The target is RNA polymerase subunit sigma-24 from Planctomycetia, possibly just one domain of it.

Target sequence: MLRIGFSAVCCSWSTNVSSRMTDTSLSLLARLQDAEDSVSWGRFADLYIPLLHRWLSRYEISEADREDIIQNVITAASQEIGAFGHNQRTGDFRSWLRRIMVYRVQNHWRASKRHRTANGSDVQEQLNQLEDEHSEQSQIWNAEHDRAVVGRLMEIVRPRFQEQTWQAFAQQMLEGRNPAQIAEDLGMTPGAVYMARNRILAALRAEAEGLVDTL

Starting binder: DRILKFYERMAKFMSPEEREEFKKAVEIQIKISDDNEELTLMTLVFLAMFKMTDEELEKEARDQLEEQ

Predicted complex (target, then binder):
């Protein structure tokens, strides 16, 4: 267990999370294992399509071709997600998705005669750097992926809580304010401020399970 | 300033190797920031909190309450 990832959690020590959790507590990644869960696949697409657009804009690919590549990536992910969950030792979800994207861009590049007459080695070099886990490009991909996922997860989770609860969490975690002072300012008990933090982090963790690499 | 204070709060629960890894994550998140400090901080909170067990999170919260 050199790396505590969602894949290892799901198989070895999650104690069959799906058998003991309600549907509302299942992570997005766990729900994606069900290809018939169109709601969860819709949420996945909403999360990842903007990220893929931003990354693909770095290559000389028309907007129409980018849209086609993105649809192919989403389709491939839906077809291959079961194999990812089954093969937990292969790495985190970010790396898995990056490899699918790189493969689809390479396919587009091979089919395009323009890329063969342009300097195809530059495009291939950029793709190789993105595939290399230790390159700066891969580290930026990971950081942008995590940022996009967290932003979207907050949008998903925030409506589940009263505004007061969310403010107690945000002031505590983001501003580092003293819980007793937060409680006084918001008209809560200090225990309620603690519980707001715990409940919101647990909801975020459950939704994110497997999508955001841990430190 | 808020990011630095957050880093210092979380570093207490990290080994020297984990601190170095987290520092790199902080630097990259600042580098890609688009003037959205709250999203940057929330992302770093999220990354740090996945390293901590539920028991460590509870202890950290209790320690903050007791410091009052």
């Amino acid at each position: 267990m050199l790396r505590i990832g969602f894949s290892a959690v799901c198989c070895s020590w999650s104690t069959n999370v799906s058998s003991r959790m309600t549907d509302t507590s299942l992570s997005l990644l766990a729900r994606l294992q069900d290809a018939e869960d169109s709601v969860s696949w819709g949420r996945f697409a909403d999360l990842y399509i903007p990220l893929l657009h931003r990354w693909l804009s770095r290559y000389e690919i028309s907007e129409a071709d980018r849209e086609d590549i993105i649809q192919n990536v989403i389709t491939a992910a839906s077809q291959e997600i079961g194999a990812f969950g089954h093969n937990q030792r292969t790495g985190d979800f970010r790396s898995w998705l990056r490899r699918i994207m790189v493969y689809r861009v390479q396919n587009h590049w091979r089919a395009s005669k323009r890329h063969r007459t342009a300097n195809g080695s530059d495009v291939q070099e950029q793709l190789n750097q993105l595939e290399d886990e230790h390159s700066e490009q891969s580290q930026i991909w990971n950081a942008e992926h995590d940022r996009a996922v967290v932003g979207r997860l907050m949008e998903i989770v925030r409506p589940r809580f009263q505004e007061q609860t969310w403010q107690a969490f945000a002031q505590q975690m983001l501003e580092g304010r003293n819980p007793a002072q937060i409680a006084e300012d918001l008209g809560m008990t200090p225990g309620a401020v603690y519980m707001a933090r715990n409940r919101i982090l647990a909801a975020l963790r459950a939704e994110a399970e497997g999508l955001v690499d841990t430190l | 300033d808020r990011i630095l204070k957050f880093y210092e709060r979380m570093a207490k629960f990290m080994s020297p190797e984990e601190r170095e890894e987290f520092k790199k994550a902080v630097e990259i998140q600042i580098k890609i920031s688009d003037d959205n400090e709250e999203l940057t901080l929330m992302t770093l909170v999220f990354l740090a909190m996945f390293k901590m067990t539920d028991e460590e999170l509870e202890k950290e919260a209790r320690d903050q309450l007791e410091e009052q």

All structures and binding outcomes here are computed predictions; none come from measurements.

If we mutate the binder's Ile28 to Tyr, Lys51 to Trp and Gln64 to Leu, does binding suffer?

Result: No, predicted binding improves, and this becomes the baseline. In the second helix, Ile28 touched target Ala143; the larger, polar Tyr28 lies against target Gln139 and Ile140 and hydrogen-bonds to Glu136. In the fourth helix, Leu64 settles against target Gln172, Gly176 and Pro179, where glutamine made little contact. Trp51 gives up a hydrogen bond to target Leu215. Better packing may help, but the binder also shifts, and no mutation can take sole credit.

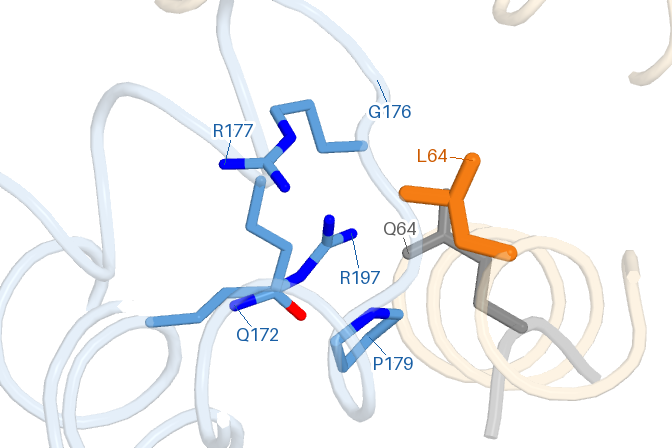
Gln64 to Leu near target Gln172, Gly176 and Pro179, with the old side chain gray, the new one orange and target residues blue. The close-ups each come from a single predicted structure, whose polar contacts are dashed; a bond that most other predictions lack is treated as absent in the text.

Is changing Ile32 to Val, Asp34 to Glu and Leu65 to Ala likely to harm binding?

Result: No, likely neutral, so the baseline stays. The smaller Val32 trades target Glu144 and Arg147 for Ile140, Glu34 approaches the like-charged target Glu144, and Ala65 leaves target Pro179. The binder repositions, and new contacts with target Leu174 may compensate.

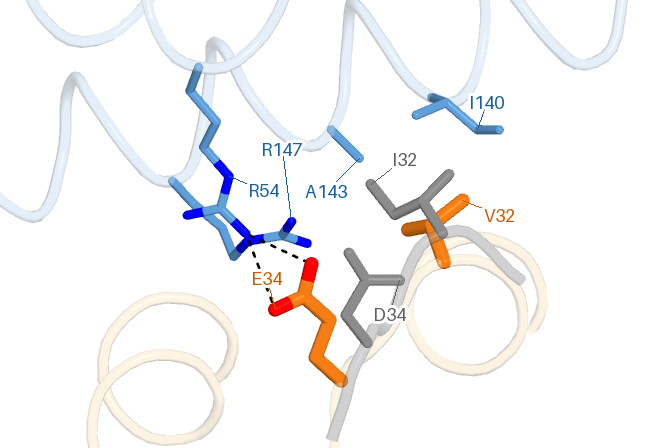
Ile32 to Val and Asp34 to Glu near target Ile140, Ala143 and Arg147, with the old binder overlaid on the new pose.

Do Ala25 to Leu, Phe50 to Lys and Glu67 to Lys improve on the baseline?

Result: No, the variant is predicted to be on par and is set aside. Position 25 has no lasting target contact either way. Lys50, in the third helix, swaps target Phe6 for Thr214, while Lys67 loses a backbone hydrogen bond to target Asn178.

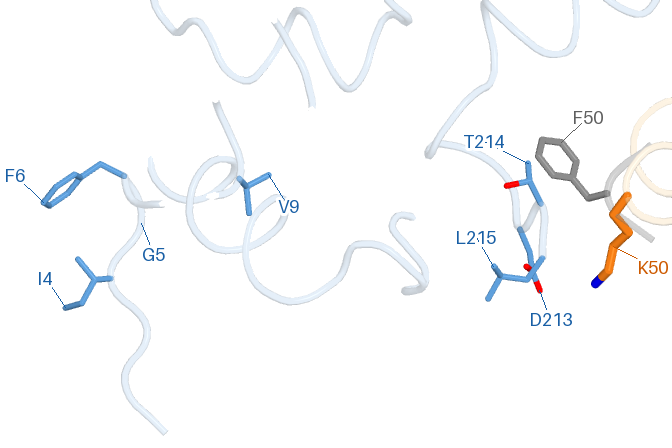
Phe50 to Lys with target Phe6 and Thr214.

Would you keep or drop a variant with Glu18 to Val, Glu38 to Asp and Asp54 to Phe?

Result: Drop it; predicted binding falls sharply. Glu38, in the third helix, reached target Met154, Arg158 and Trp166. The shorter Asp38 instead pairs with target Arg205 in a rearranged complex. That was Asp54's partner, and uncharged Phe54 finds no replacement. Position 18 stays off the interface, so the displaced acids are the likelier culprits.

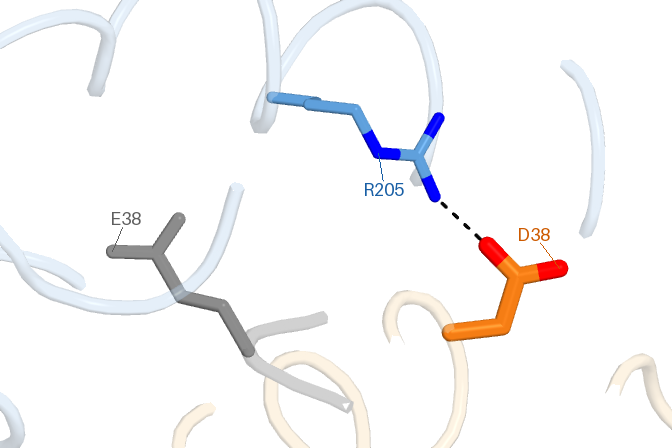
Glu38 to Asp beside target Arg205, with the old binder overlaid on the new pose.

If we change Tyr28 to His, Thr53 to Glu and Glu58 to Asn, does binding suffer?

Result: Yes, modelled binding weakens, and the baseline stands. His28 keeps target Gln139 but loses Glu136 and Ile140. Glu53 picks up target Arg3, and position 58 remains marginal. Elsewhere, binder Met10 and Val45 come off target Met173, so the cost may not lie at position 28.

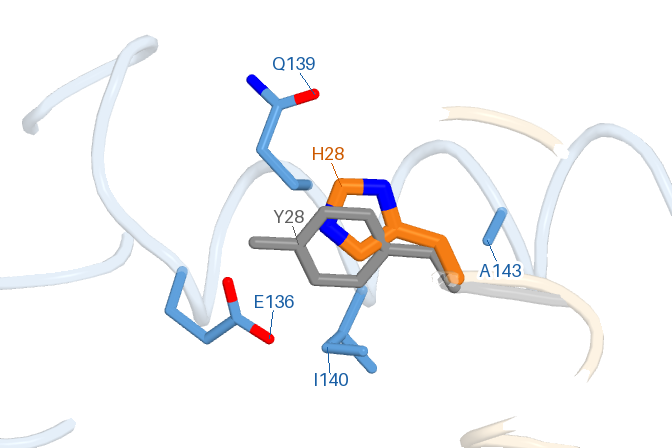
Tyr28 to His near target Glu136, Gln139 and Ile140.

Are Met52 to Asn, Asp54 to Tyr and Leu65 to Trp likely to be harmful?

Result: Yes, likely harmful, so we leave them behind. Tyr54 exchanges the salt bridge with target Arg205 for contact with Leu201. Bulky Trp65 moves from target Asn178 and Pro179 to Pro190, Gly191 and Tyr194, and Asn52 meets target Ile4. Binder Glu60 also loses target Arg197, suggesting that the new packing cannot replace the fourth helix's charge pairs.

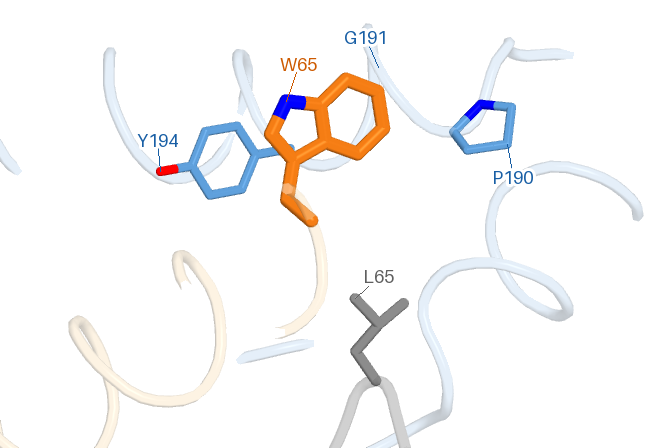
Leu65 to Trp near target Pro190, Gly191 and Tyr194, with the old binder overlaid on the new pose.

Is a variant with Asp35 to Gly, Phe50 to Lys and Leu65 to Ala better than the baseline?

Result: Yes, it is a predicted improvement and becomes the new baseline. The contacts don't readily explain why. Lys50 leaves target Phe6 and sits near the like-charged Arg94, while Ala65 keeps target Pro179 but loses Asn178. Both appeared in neutral steps earlier. Loop position 35 holds no target contact before or after, though glycine may let the loop relax. Binder Arg9 does gain a hydrogen bond to the target's Leu174 backbone.

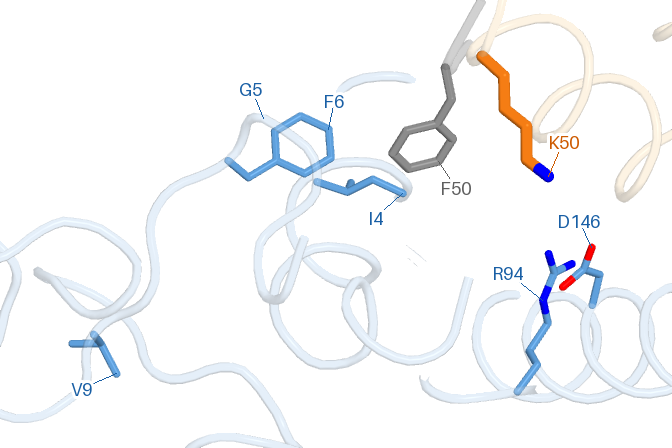
Phe50 to Lys with target Phe6 and Arg94.

Should we keep or drop the combination of Arg9 to Leu, Glu38 to Met and Leu41 to Pro?

Result: Drop it; the prediction is far worse, with no reliable placement of the binder. Leucine cannot reproduce Arg9's hydrogen bonds from the first helix to the target's Met173 and Leu174 backbone. Methionine is a poor substitute for Glu38's bond to target Trp166. Proline may distort the third helix, where Leu41 met target Leu174.

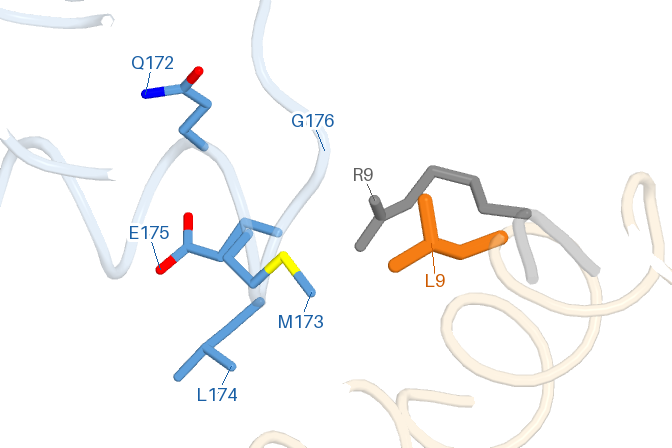
Arg9 to Leu near target Met173 and Leu174, with the variant overlaid on the earlier design's pose.

Would binding suffer with Arg9 to Ile, Asn36 to Asp and Glu38 to Ser?

Result: Yes, it is expected to suffer, and the baseline holds. Ile9 makes no sustained target contact, Asp36 loses a backbone hydrogen bond to target Arg147, and little Ser38 lets go of target Met154 and Trp166. Long polar side chains seem to suit positions 9 and 38.

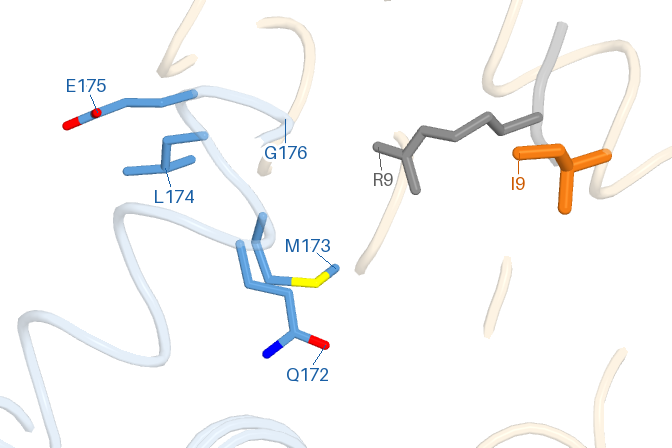
Arg9 to Ile near target Met173, Leu174 and Gly176.

Are Ala25 to Leu, Asp34 to Glu and Glu67 to Lys likely to hurt?

Result: No, likely neutral, and they are not carried forward. Leu25 again finds no partner. Glu34 moves its salt bridge from target Arg147 to Arg54. Lys67 retains the bond to target Asn178, plausibly because it uses the binder's backbone, which a charge reversal leaves intact.

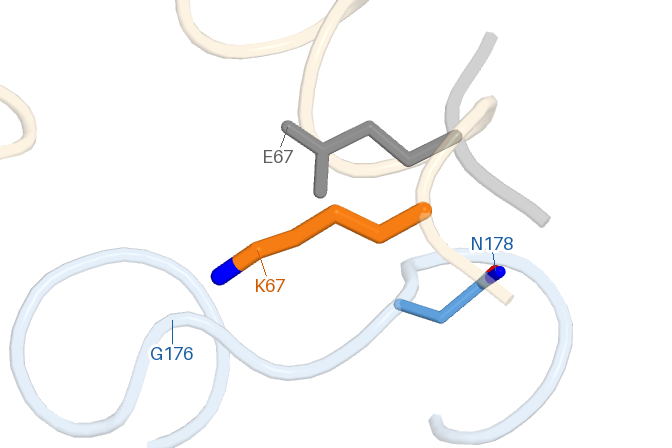
Glu67 to Lys near target Gly176 and Asn178.

Do Gln29 to Val, Leu41 to Phe and Phe46 to Ile beat the baseline?

Result: No, they are computed to be on par, so nothing changes. Val29 loses the hydrogen bond to target Ala143, while Phe41 still covers target Leu174. Ile46 keeps target Val150, Leu153 and Leu204, trading Ala208 for Leu215. This hydrophobic patch apparently does not require a ring.

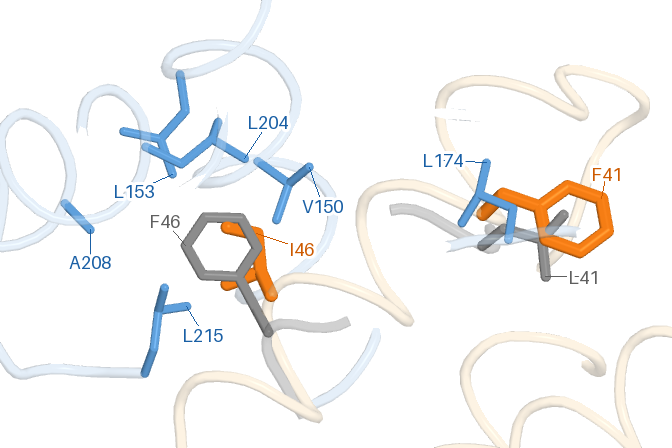
Phe46 to Ile and Leu41 to Phe near target Val150, Leu153, Leu174 and Leu204.

Would you keep Arg9 to Leu, Leu41 to Ala and Phe46 to Val, or drop them?

Result: Drop them; predicted binding suffers. Leu9 touches target Met173 but forms none of arginine's hydrogen bonds. Ala41 still reaches target Leu174, and Val46 retains only target Val150. Losing Arg9 is a plausible cause, though not an isolated one.

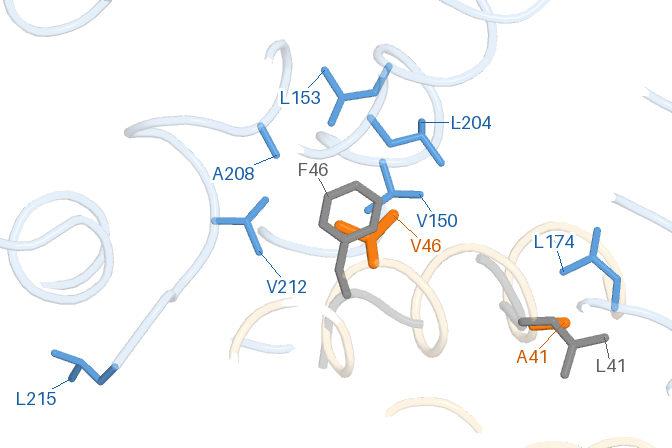
Phe46 to Val and Leu41 to Ala near target Val150, Leu153, Leu174 and Leu204.

If we make Tyr28 to Ala, Leu39 to Val and Phe46 to Ala, does binding suffer?

Result: No, it is predicted to hold steady, and we keep the baseline. Ala28 only grazes the target, Val39 keeps target Arg147 but loses Val150, and Ala46 touches just target Asp146 and Val150. The binder shifts and gains contacts with target Arg147 and Leu174, which may compensate. Lost bulk at 28 or 46 therefore seems insufficient to explain the earlier setbacks.

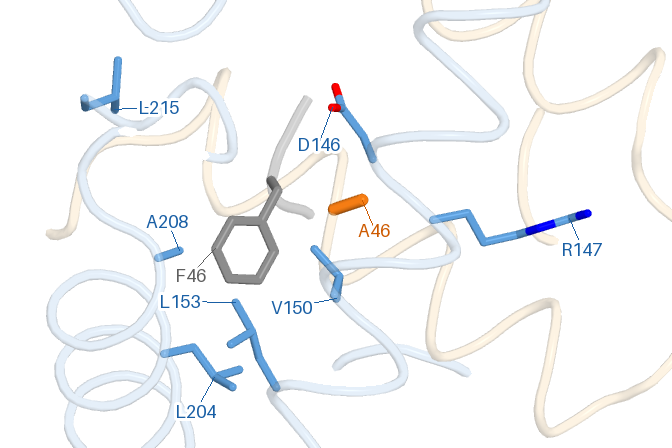
Phe46 to Ala near target Asp146, Val150 and Leu153.

Is changing Asn36 to Asp, Leu39 to Phe and Leu64 to Trp likely to be harmful?

Result: Yes, likely harmful, so the variant is dropped. Asp36 preserves its backbone bond to target Arg147, but Phe39 moves from target Val150 to Gly151, and Trp64 loses target Gln172 and Asn178. Binder Glu38 also leaves target Met154 and Trp166, perhaps nudged by its larger neighbor.

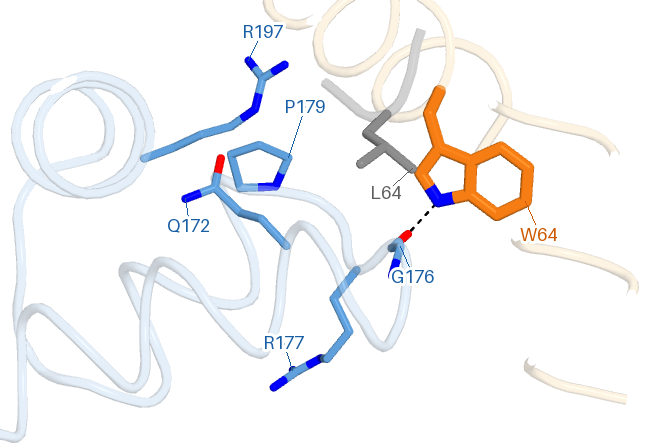
Leu64 to Trp near target Gln172, Gly176 and Pro179.

Is a variant with Arg9 to Ala, Ile32 to Tyr and Phe46 to Ile an improvement?

Result: No, it is a large predicted step backward and is discarded. Ala9 loses hold of the target. With the binder displaced, Tyr32 leaves target Glu144 and Arg147 for Glu136, Gln139 and Ile140, previously Tyr28's patch. Ile46 keeps target Val150 and Leu204 and was tolerated earlier, so suspicion falls on the other mutations.

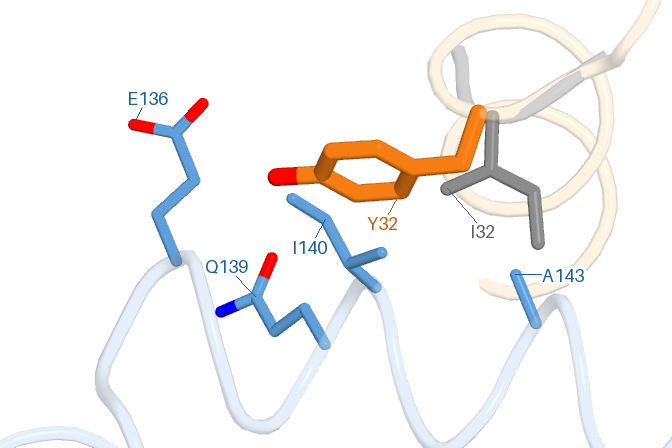
Ile32 to Tyr near target Glu136, Gln139 and Ile140, with the old binder overlaid on the new pose.

Would you keep or drop Gln29 to Glu, Ala61 to Ile and Leu64 to Met?

Result: Drop them; modelled binding weakens. Glu29 loses its hydrogen bond to the target's Ala143 backbone, having no amide to donate one, and brings negative charge near target Asp146. Ile61 switches from target Arg197 to Met173, Met64 disengages, and binder Arg9 loses its hydrogen bonds. Any of these could contribute.

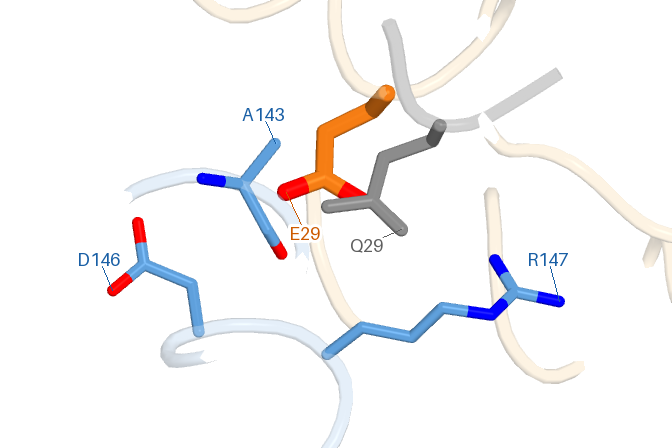
Gln29 to Glu near target Ala143, Asp146 and Arg147.

The best design comes from step 7, carrying Tyr28, Gly35, Lys50, Trp51, Leu64 and Ala65. It is predicted to bind far better than the start, with a confidently modelled interface.

Final binder: DRILKFYERMAKFMSPEEREEFKKAVEYQIKISDGNEELTLMTLVFLAMKWMTDEELEKEARDLAEEQ

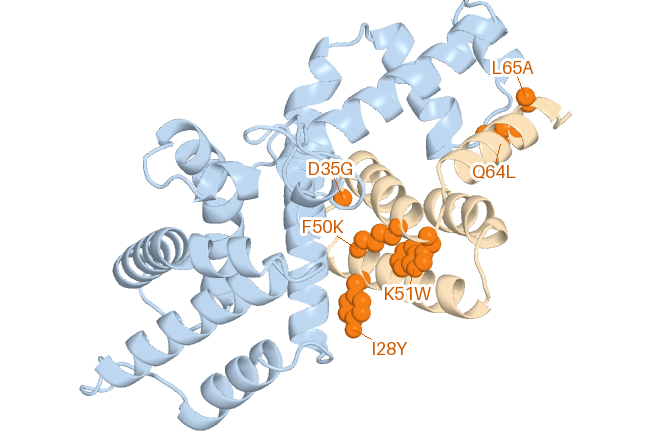
The final complex, with the target pale blue, the binder pale orange and side chains that differ from the start as orange spheres.

So what does this target want? Mutations came in groups, so the lessons are inferences. The predictions favor Arg9 donating hydrogen bonds to the target's Met173 and Leu174 backbone, Glu38 reaching target Trp166, Asp54 pairing with target Arg205, and a medium-sized hydrophobic Leu64 against target Gln172 and Gly176. Every variant replacing one of these fares worse.

Between them, the favored design lays nonpolar Leu39, Met42, Val45 and Phe46 across the target's hydrophobic surface, including Val150, Met154 and Met173, and surrounds target Arg147 with polar partners. Positions 28 and 46 make broad contacts but can tolerate smaller side chains. The predictions argue against proline within the third helix, acids at 29 or 36, and large aromatics at 32, 39, 54, 64 or 65.